# Mutating an antibody Fv against a phosphopantetheine-binding protein

The target is a phosphopantetheine-binding protein from Dolichospermum circinale.

Target sequence: MNNRQEILEILGEAMEINSAELTEETVLESLGDAWDSVAILSVISIIDSHAQTSIPVNLIVESKTIKNLIDLVYKNDN

Starting Fv, with VH and VL each numbered sequentially: VH: EVKLVESGGGLVKPGGSLKLSCAASGFTFSDYSMSWVRQSPEKRLEWVAEVKRDRGRKYYPDTVTGRFTISRDNAKNILYLEMSSLRSEDTAMYYCTRLYRGGTPFETFDYWGQGTLVTVSA VL: DILLTQSPASLSASVGETVTITCRASENVLKYLAWYQQKQGKSPQLLVYNANNLAEGVPSRFSGSGSDTQFSLKINTLQPEDFGTYYCQHDFLLPLTFGGGTKLEIK

Folding the sequences together gives this model.
Amino acid sequence: MNNRQEILEILGEAMEINSAELTEETVLESLGDAWDSVAILSVISIIDSHAQTSIPVNLIVESKTIKNLIDLVYKNDN
Amino acid sequence: EVKLVESGGGLVKPGGSLKLSCAASGFTFSDYSMSWVRQSPEKRLEWVAEVKRDRGRKYYPDTVTGRFTISRDNAKNILYLEMSSLRSEDTAMYYCTRLYRGGTPFETFDYWGQGTLVTVSA
Amino acid sequence: DILLTQSPASLSASVGETVTITCRASENVLKYLAWYQQKQGKSPQLLVYNANNLAEGVPSRFSGSGSDTQFSLKINTLQPEDFGTYYCQHDFLLPLTFGGGTKLEIK
């Protein structure tokens, strides 16, 4: 399993953003076109490949922060 | 008032090339993603290219990838579509479109030009 | 690719009637479905976005509804200017695709 910093970096690469400029508190809407339908497709794939369970797409689409996306990867991780 | 005026259509042989232009006015051009949508003689609509407002990222469906190039000149308020290796199935009315983002990451085509006709025929 | 199937392909109606056109998506597109009107010889115009939001300047006799895979456009009290072709389109994931259209003709 990847740690949260590793997932943050993978998300930054998918959105074509320097991950040094991202934090878990980063608001997705503040990223403009970096958070669009293309990015969401990539993020769906990332979460699907790293999460232990299947994550409903609507939860990904409705996320507001990088933290929300990372939390989905570790949903049910107990 | 938002206006989008296409030009550059015409008759071209298969394998040929053509460059379309779209003059935009009535809005801040650089604030909007822009797109081309075509309509076949059978009246089917197909999205064929998009260029984002930020960083100028470009997207295409598989049907035109490698043959079509979208570009924009924000200083002149002009959107372009360069088409190469044209085929008979590329025959269509080509519309310049503006994209609207209504508070979600998803965009719709809120303004359309009048279109310019491209005919690919031997 | 997400396929959109419109029903009916064509429809005849009289001025003053109420009609409903449907659009079915092959995959879940959530609420990210738009409707366009194209009058004869003109370009398409946006009517509805995000399933049920009217575009600016669109008369209230138009309404959109639905989610996920099943969507409808309703036109109350048809006016002479409403005859033409109607298209649905999803803007959920690339490639963006359109339905095949519904031609609304005067009876």

Every structure and every effect on binding here is a computational prediction, not a measurement.

## Round 1: VH S33K/R53S/P105T

Owing to VH S33K/R53S/P105T, the complex is predicted to weaken sharply, and the starting design remains the template. In it, VH Ser33 grazes target Asp33, VH Arg53 forms a salt bridge with that aspartate, and VH Pro105 rests against target Trp35, Asp36 and Ile40. The variant has no reliable pose. Serine cannot replace arginine's charge, but any of the three mutations could contribute.

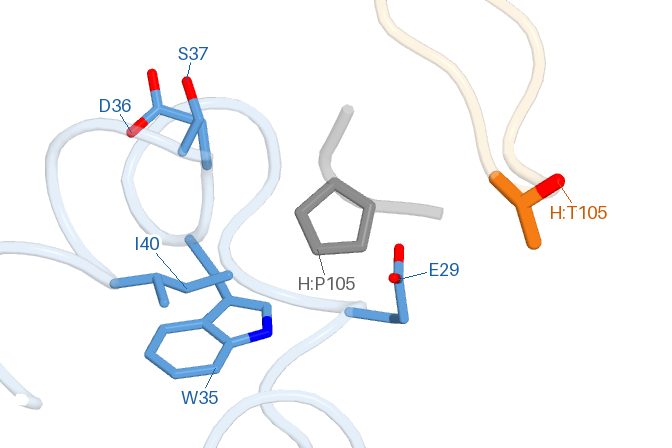
VH P105T, overlaid on the earlier pose near target Trp35, Asp36 and Ile40, with the old side chain gray, the new one orange and target residues blue. These views use one predicted model apiece and draw its polar contacts as dashes; some don't hold up in repeat predictions, and the text doesn't count them.

## Round 2: VL N28V/L94T

Computed against the template, VL N28V/L94T is about flat for binding and is not kept. VL position 28 makes no steady contact with either residue. VL Leu94 packs against target Val38, whereas the smaller threonine only brushes Val38 and Leu41. A new hydrogen bond from VL Asp91 to target Ser37 may offset the looser packing.

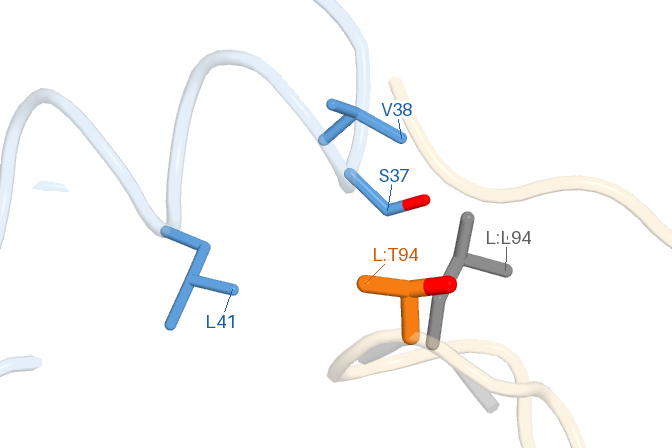
VL L94T beside target Ser37, Val38 and Leu41.

## Round 3: VH R53K/Y59L and VL Y32H

The predicted consequence of VH R53K/Y59L with VL Y32H is much weaker binding, so the template stands. Lysine keeps the charge of VH Arg53 but lacks its broad hydrogen-bonding group for target Asp33. VH Tyr59 and VL Tyr32, which cover target Val38 and Val61 respectively, both shrink. Without a dependable pose, these effects cannot be separated.

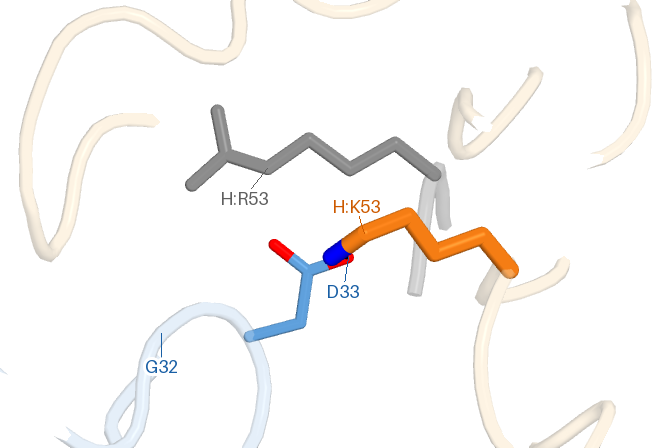
VH R53K beside target Gly32 and Asp33.

## Round 4: VH R53T/R101P

With VH R53T/R101P, the modelled complex weakens, and the pair is dropped. Both arginines form salt bridges with target Asp33, and VH Arg101 in CDR-H3 also hydrogen-bonds to the backbone of target Gly32 and Trp35. The new pose is uncertain, but removing two positive charges plausibly leaves this acidic loop poorly matched.

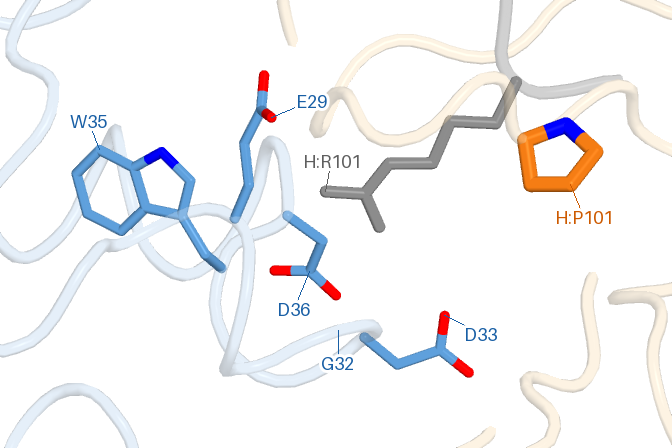
VH R101P near target Gly32, Asp33 and Trp35.

## Round 5: VH K52R

VH K52R computes as negative for binding relative to the template and is discarded. VH Lys52 in CDR-H2 lies against target Asp33 and pairs with Asp36. Arginine preserves the charge, yet gives no trustworthy pose, suggesting that size or geometry also matters here.

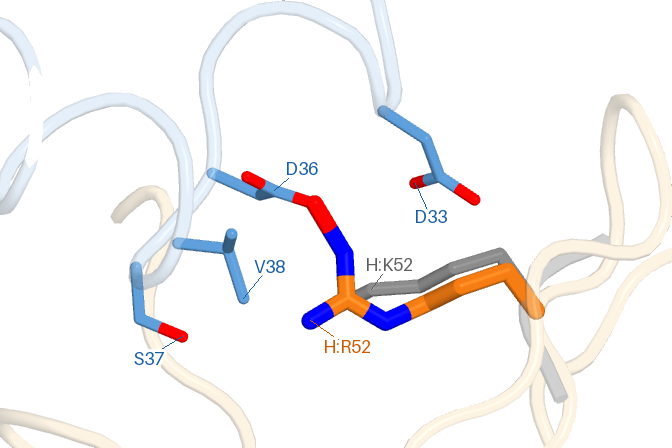
VH K52R beside target Asp33 and Asp36.

## Round 6: VH F106W

The expected consequence of VH F106W is weakened binding, so phenylalanine stays. VH Phe106 in CDR-H3 sits against Ser37, Ile40 and Val61 on the target's helices. The variant cannot be placed with confidence; the larger indole may fit this mostly nonpolar patch poorly.

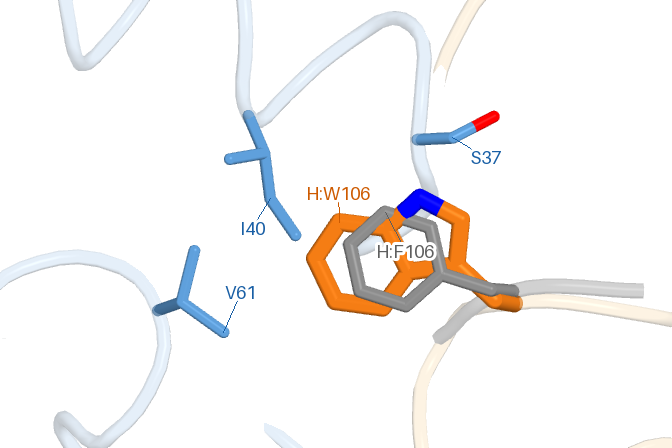
VH F106W near target Ser37, Ile40 and Val61.

## Round 7: VH G103H and VL D91N/L93V

Owing to VH G103H with VL D91N/L93V, the complex is predicted to strengthen, and this becomes the template. VH Gly103 hardly reaches target Glu29, whereas histidine packs against it and forms a hydrogen bond. VL position 91 loses a negative charge, with no steady contact before or after, and VL Val93 gives up leucine's contact with target Leu41. The histidine is an appealing explanation, though it is not tested alone.

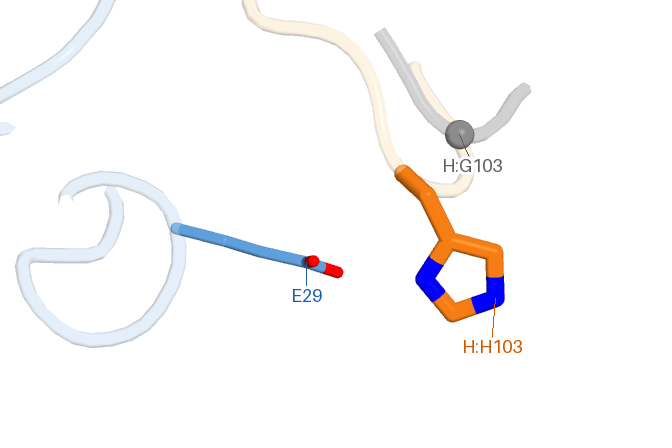
VH G103H beside target Glu29.

## Round 8: VL F92L

Compared with the new template, VL F92L is computed to be negative for binding and is not adopted. VL Phe92 in CDR-L3 lightly touches target Ser37, Val57 and Val61, while leucine skims only Ser37. The ring's reach toward the valines may matter, although such faint contacts are thin evidence.

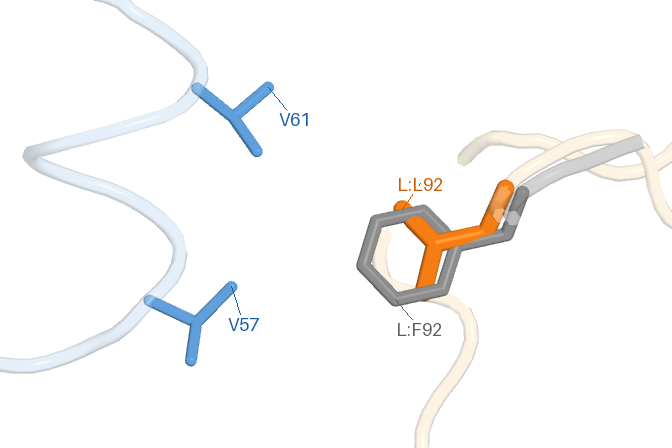
VL F92L near target Val57 and Val61.

## Round 9: VH Y59W/P105Y

The modelled consequence of VH Y59W/P105Y is greatly weakened binding, leaving the template unchanged. VH Tyr59 covers target Val38, and VH Pro105 now adds a backbone hydrogen bond with target Ser37 to its packing. No credible pose emerges. Both replacements are bulkier, and losing proline also frees the loop backbone, so crowding or flexibility could be responsible.

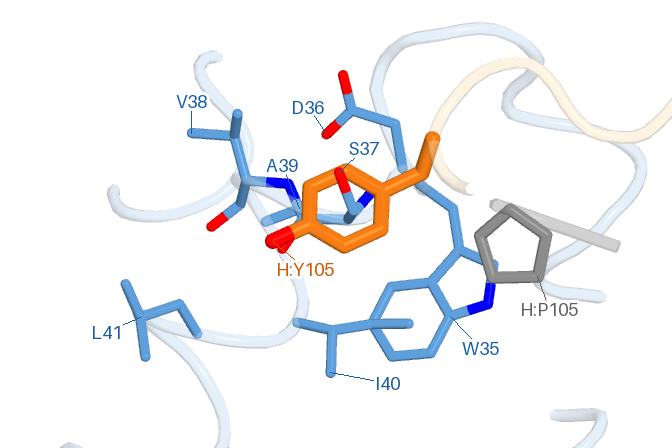
VH P105Y, overlaid on the earlier pose near target Trp35, Asp36, Ser37 and Ile40.

## Round 10: VH R53M/F106W

With VH R53M/F106W, the complex is expected to weaken severely, and neither mutation is kept. Methionine is long like VH Arg53 but cannot form its salt bridge with target Asp33. Tryptophan, replacing the ring against target Ile40 and Val61, is already unfavorable alone in round 6. The pose is unresolved, and methionine's share is unclear.

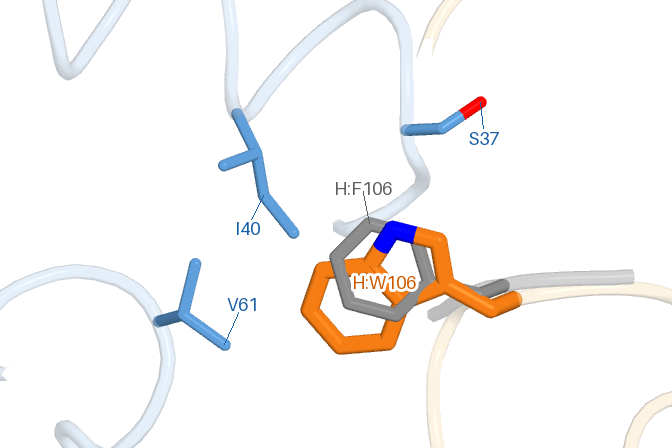
VH F106W near target Ser37, Ile40 and Val61.

## Round 11: VH R53H/P105V

VH R53H/P105V computes as strongly negative against the template and is set aside. Histidine is shorter than VH Arg53 and mostly neutral, probably a poorer partner for target Asp33. Valine keeps the nonpolar character of VH Pro105 near target Trp35 and Ile40, but lacks its ring constraint. Again, no firm pose shows which matters more.

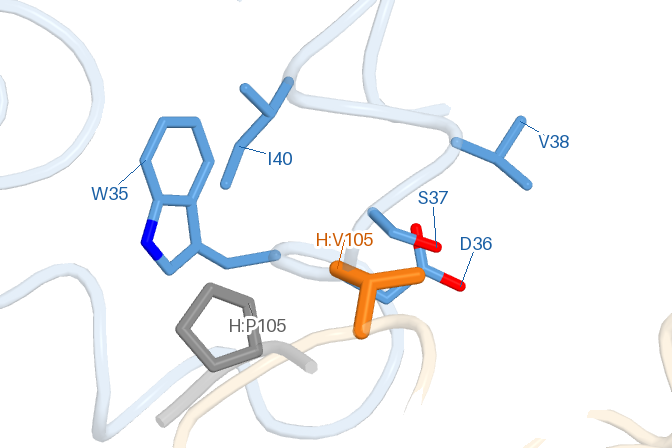
VH P105V, overlaid on the earlier pose near target Trp35, Asp36 and Ile40.

## Round 12: VH Y59H

The predicted consequence of VH Y59H is preserved binding, and the template keeps tyrosine. Histidine packs against target Val38 as tyrosine does, so a smaller, polar aromatic ring appears sufficient for this CDR-H2 contact.

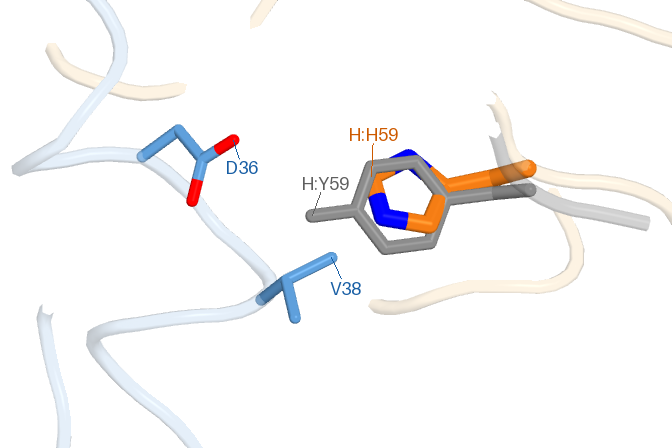
VH Y59H beside target Asp36 and Val38.

## Round 13: VL N28V/L94T

Owing to VL N28V/L94T, the modelled complex strengthens, and the pair enters the template. VL Val28 grazes target Val57, where asparagine has no steady contact. VL Thr94 retains leucine's packing on target Val38 and adds a backbone-to-backbone hydrogen bond with Ser37.

Elsewhere, VL Leu30 gains target Val57, VL Phe92 gains target Ile40, and VH Arg57 bonds to the backbone of target Glu16, while VH Phe106 loses target Ser37. The same pair is neutral in round 2, so its benefit seems to depend on the round 7 mutations.

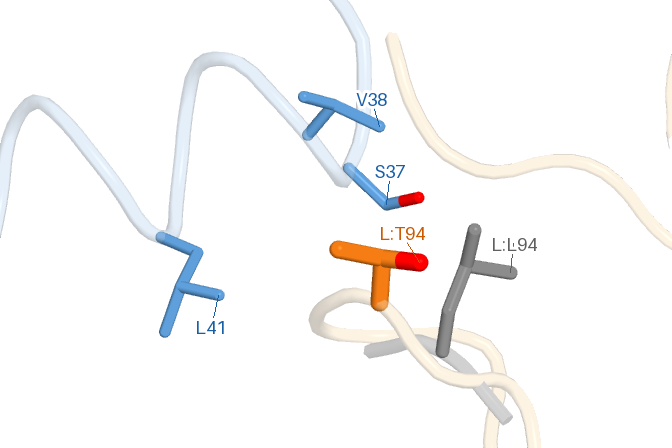
VL L94T beside target Ser37, Val38 and Leu41.

## Round 14: VL F92L

Computed against this template, VL F92L is roughly flat for binding and is not carried forward. VL Phe92 now packs against target Ile40, Ile44, Val57 and Val61, whereas leucine only skims the patch. VL Thr94 trades its hydrogen bond with target Ser37 for packing. The contacts do not explain why leucine is tolerated here but not in round 8.

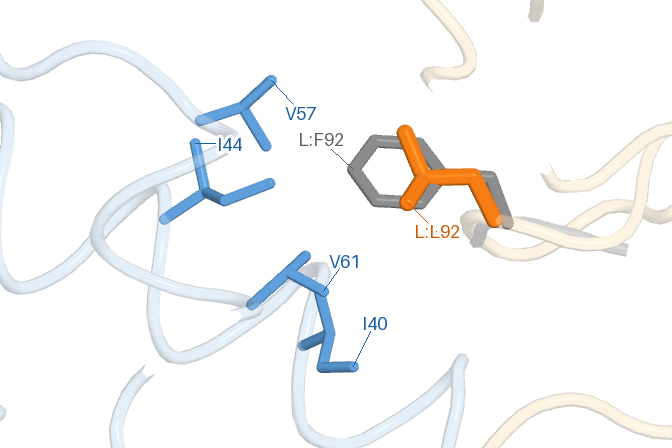
VL F92L near target Ile40, Ile44, Val57 and Val61.

## Round 15: VH F106L

The expected consequence of VH F106L is far weaker binding, so the template is retained. Leucine is nonpolar like the ring resting on target Ile40 and Val61, yet yields no reliable pose. With tryptophan also unfavorable, this site seems to select for phenylalanine's size and flat shape.

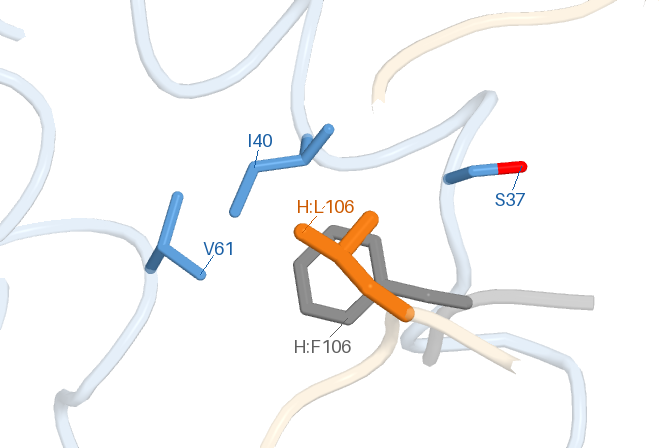
VH F106L near target Ser37, Ile40 and Val61.

## Round 16: VH Y59F/H103N and VL N91D

With VH Y59F/H103N and VL N91D, the complex is predicted to weaken greatly, and all three are dropped. VH Tyr59, over target Val38, loses its hydroxyl. VH His103, bonded to target Glu29, loses its ring. VL Asn91, just touching target Ser37, becomes negative again beside an acidic target. Each could hurt, and the uncertain pose singles out none.

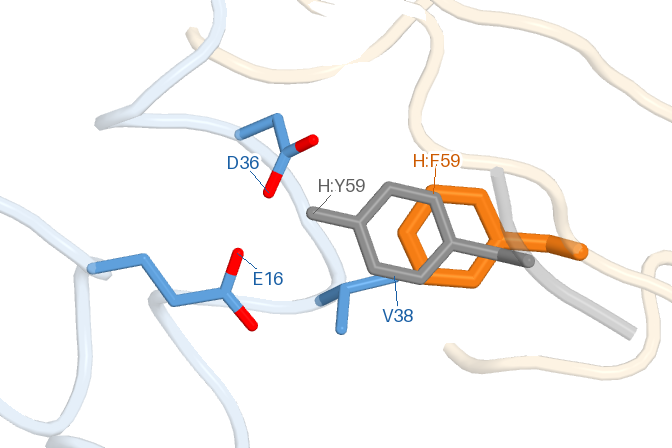
VH Y59F near target Glu16, Asp36 and Val38.

## Round 17: VH K52R and VL V93Y

VH K52R with VL V93Y computes as strongly negative for binding, and the template holds. VH Arg52 keeps lysine's salt bridge with target Asp36. VL Val93 by now packs against target Ile40 and Leu41, but tyrosine keeps only Leu41.

VH Arg57 loses its hydrogen bonds to the backbone of target Met15 and Glu16, and VL Leu30 loses target Val57. VH Asp54 gains a bond to the target Asp33 backbone and VH Phe106 regains target Ser37, apparently without compensating. As round 5 suggests, keeping the charge at VH position 52 may not be enough.

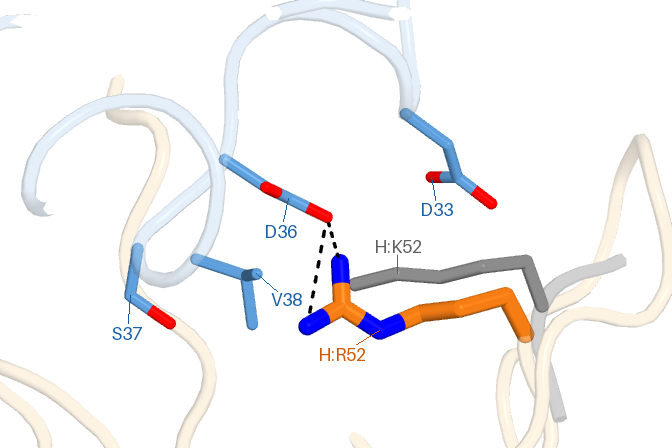
VH K52R beside target Asp33 and Asp36.

## Round 18: VH G56I

The predicted consequence of VH G56I is strengthened binding, and it joins the template. Neither residue makes steady contact with the target, but neighboring VH Arg57 gains packing against target Asp33. Isoleucine restricts the backbone far more than glycine, so it may act indirectly by shaping CDR-H2.

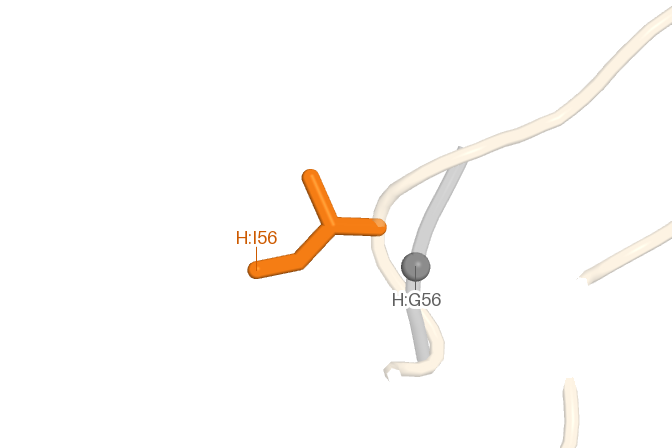
VH G56I, with no target residue close enough to be drawn.

## The resulting design

The best design carries VH G56I/G103H and VL N28V/D91N/L93V/L94T. It is predicted to bind far better than the start, with moderate confidence in the modelled interface.

Final sequence: VH: EVKLVESGGGLVKPGGSLKLSCAASGFTFSDYSMSWVRQSPEKRLEWVAEVKRDRIRKYYPDTVTGRFTISRDNAKNILYLEMSSLRSEDTAMYYCTRLYRGHTPFETFDYWGQGTLVTVSA VL: DILLTQSPASLSASVGETVTITCRASEVVLKYLAWYQQKQGKSPQLLVYNANNLAEGVPSRFSGSGSDTQFSLKINTLQPEDFGTYYCQHNFVTPLTFGGGTKLEIK

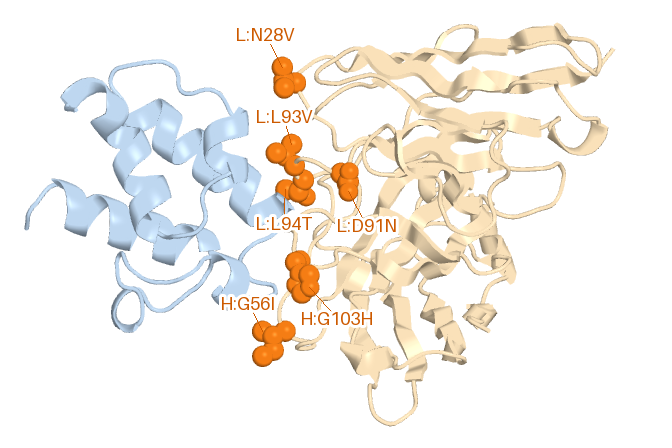
The whole final complex, with the target pale blue, the binder pale orange and side chains that differ from the start as orange spheres.

## What the target wants

Facing the target's acidic loops, the predictions favor positive side chains: VH Lys52 for Asp36, VH Arg53 and Arg101 for Asp33, and VH Arg57 for Glu16. They also favor designs with VH His103 against target Glu29.

Over the target's helices, they favor well-fitted nonpolar groups: VH Pro105 at Ile40, VH Phe106 at Ile40 and Val61, and VL Leu30, Tyr32, Phe92 and Val93 across the surrounding patch. Target Val38 accepts tyrosine or histidine at VH position 59, with VL Thr94 alongside. Just outside the interface, isoleucine is preferred to glycine at VH position 56.

The clearest mutations to avoid are VH K52R, F106W and F106L, each unfavorable alone. Every variant replacing VH Arg53, Arg101 or Pro105 is also predicted to bind more weakly, though always with other mutations present. Finally, the predictions favor retesting VL mutations as the template changes, since their effects can shift with it.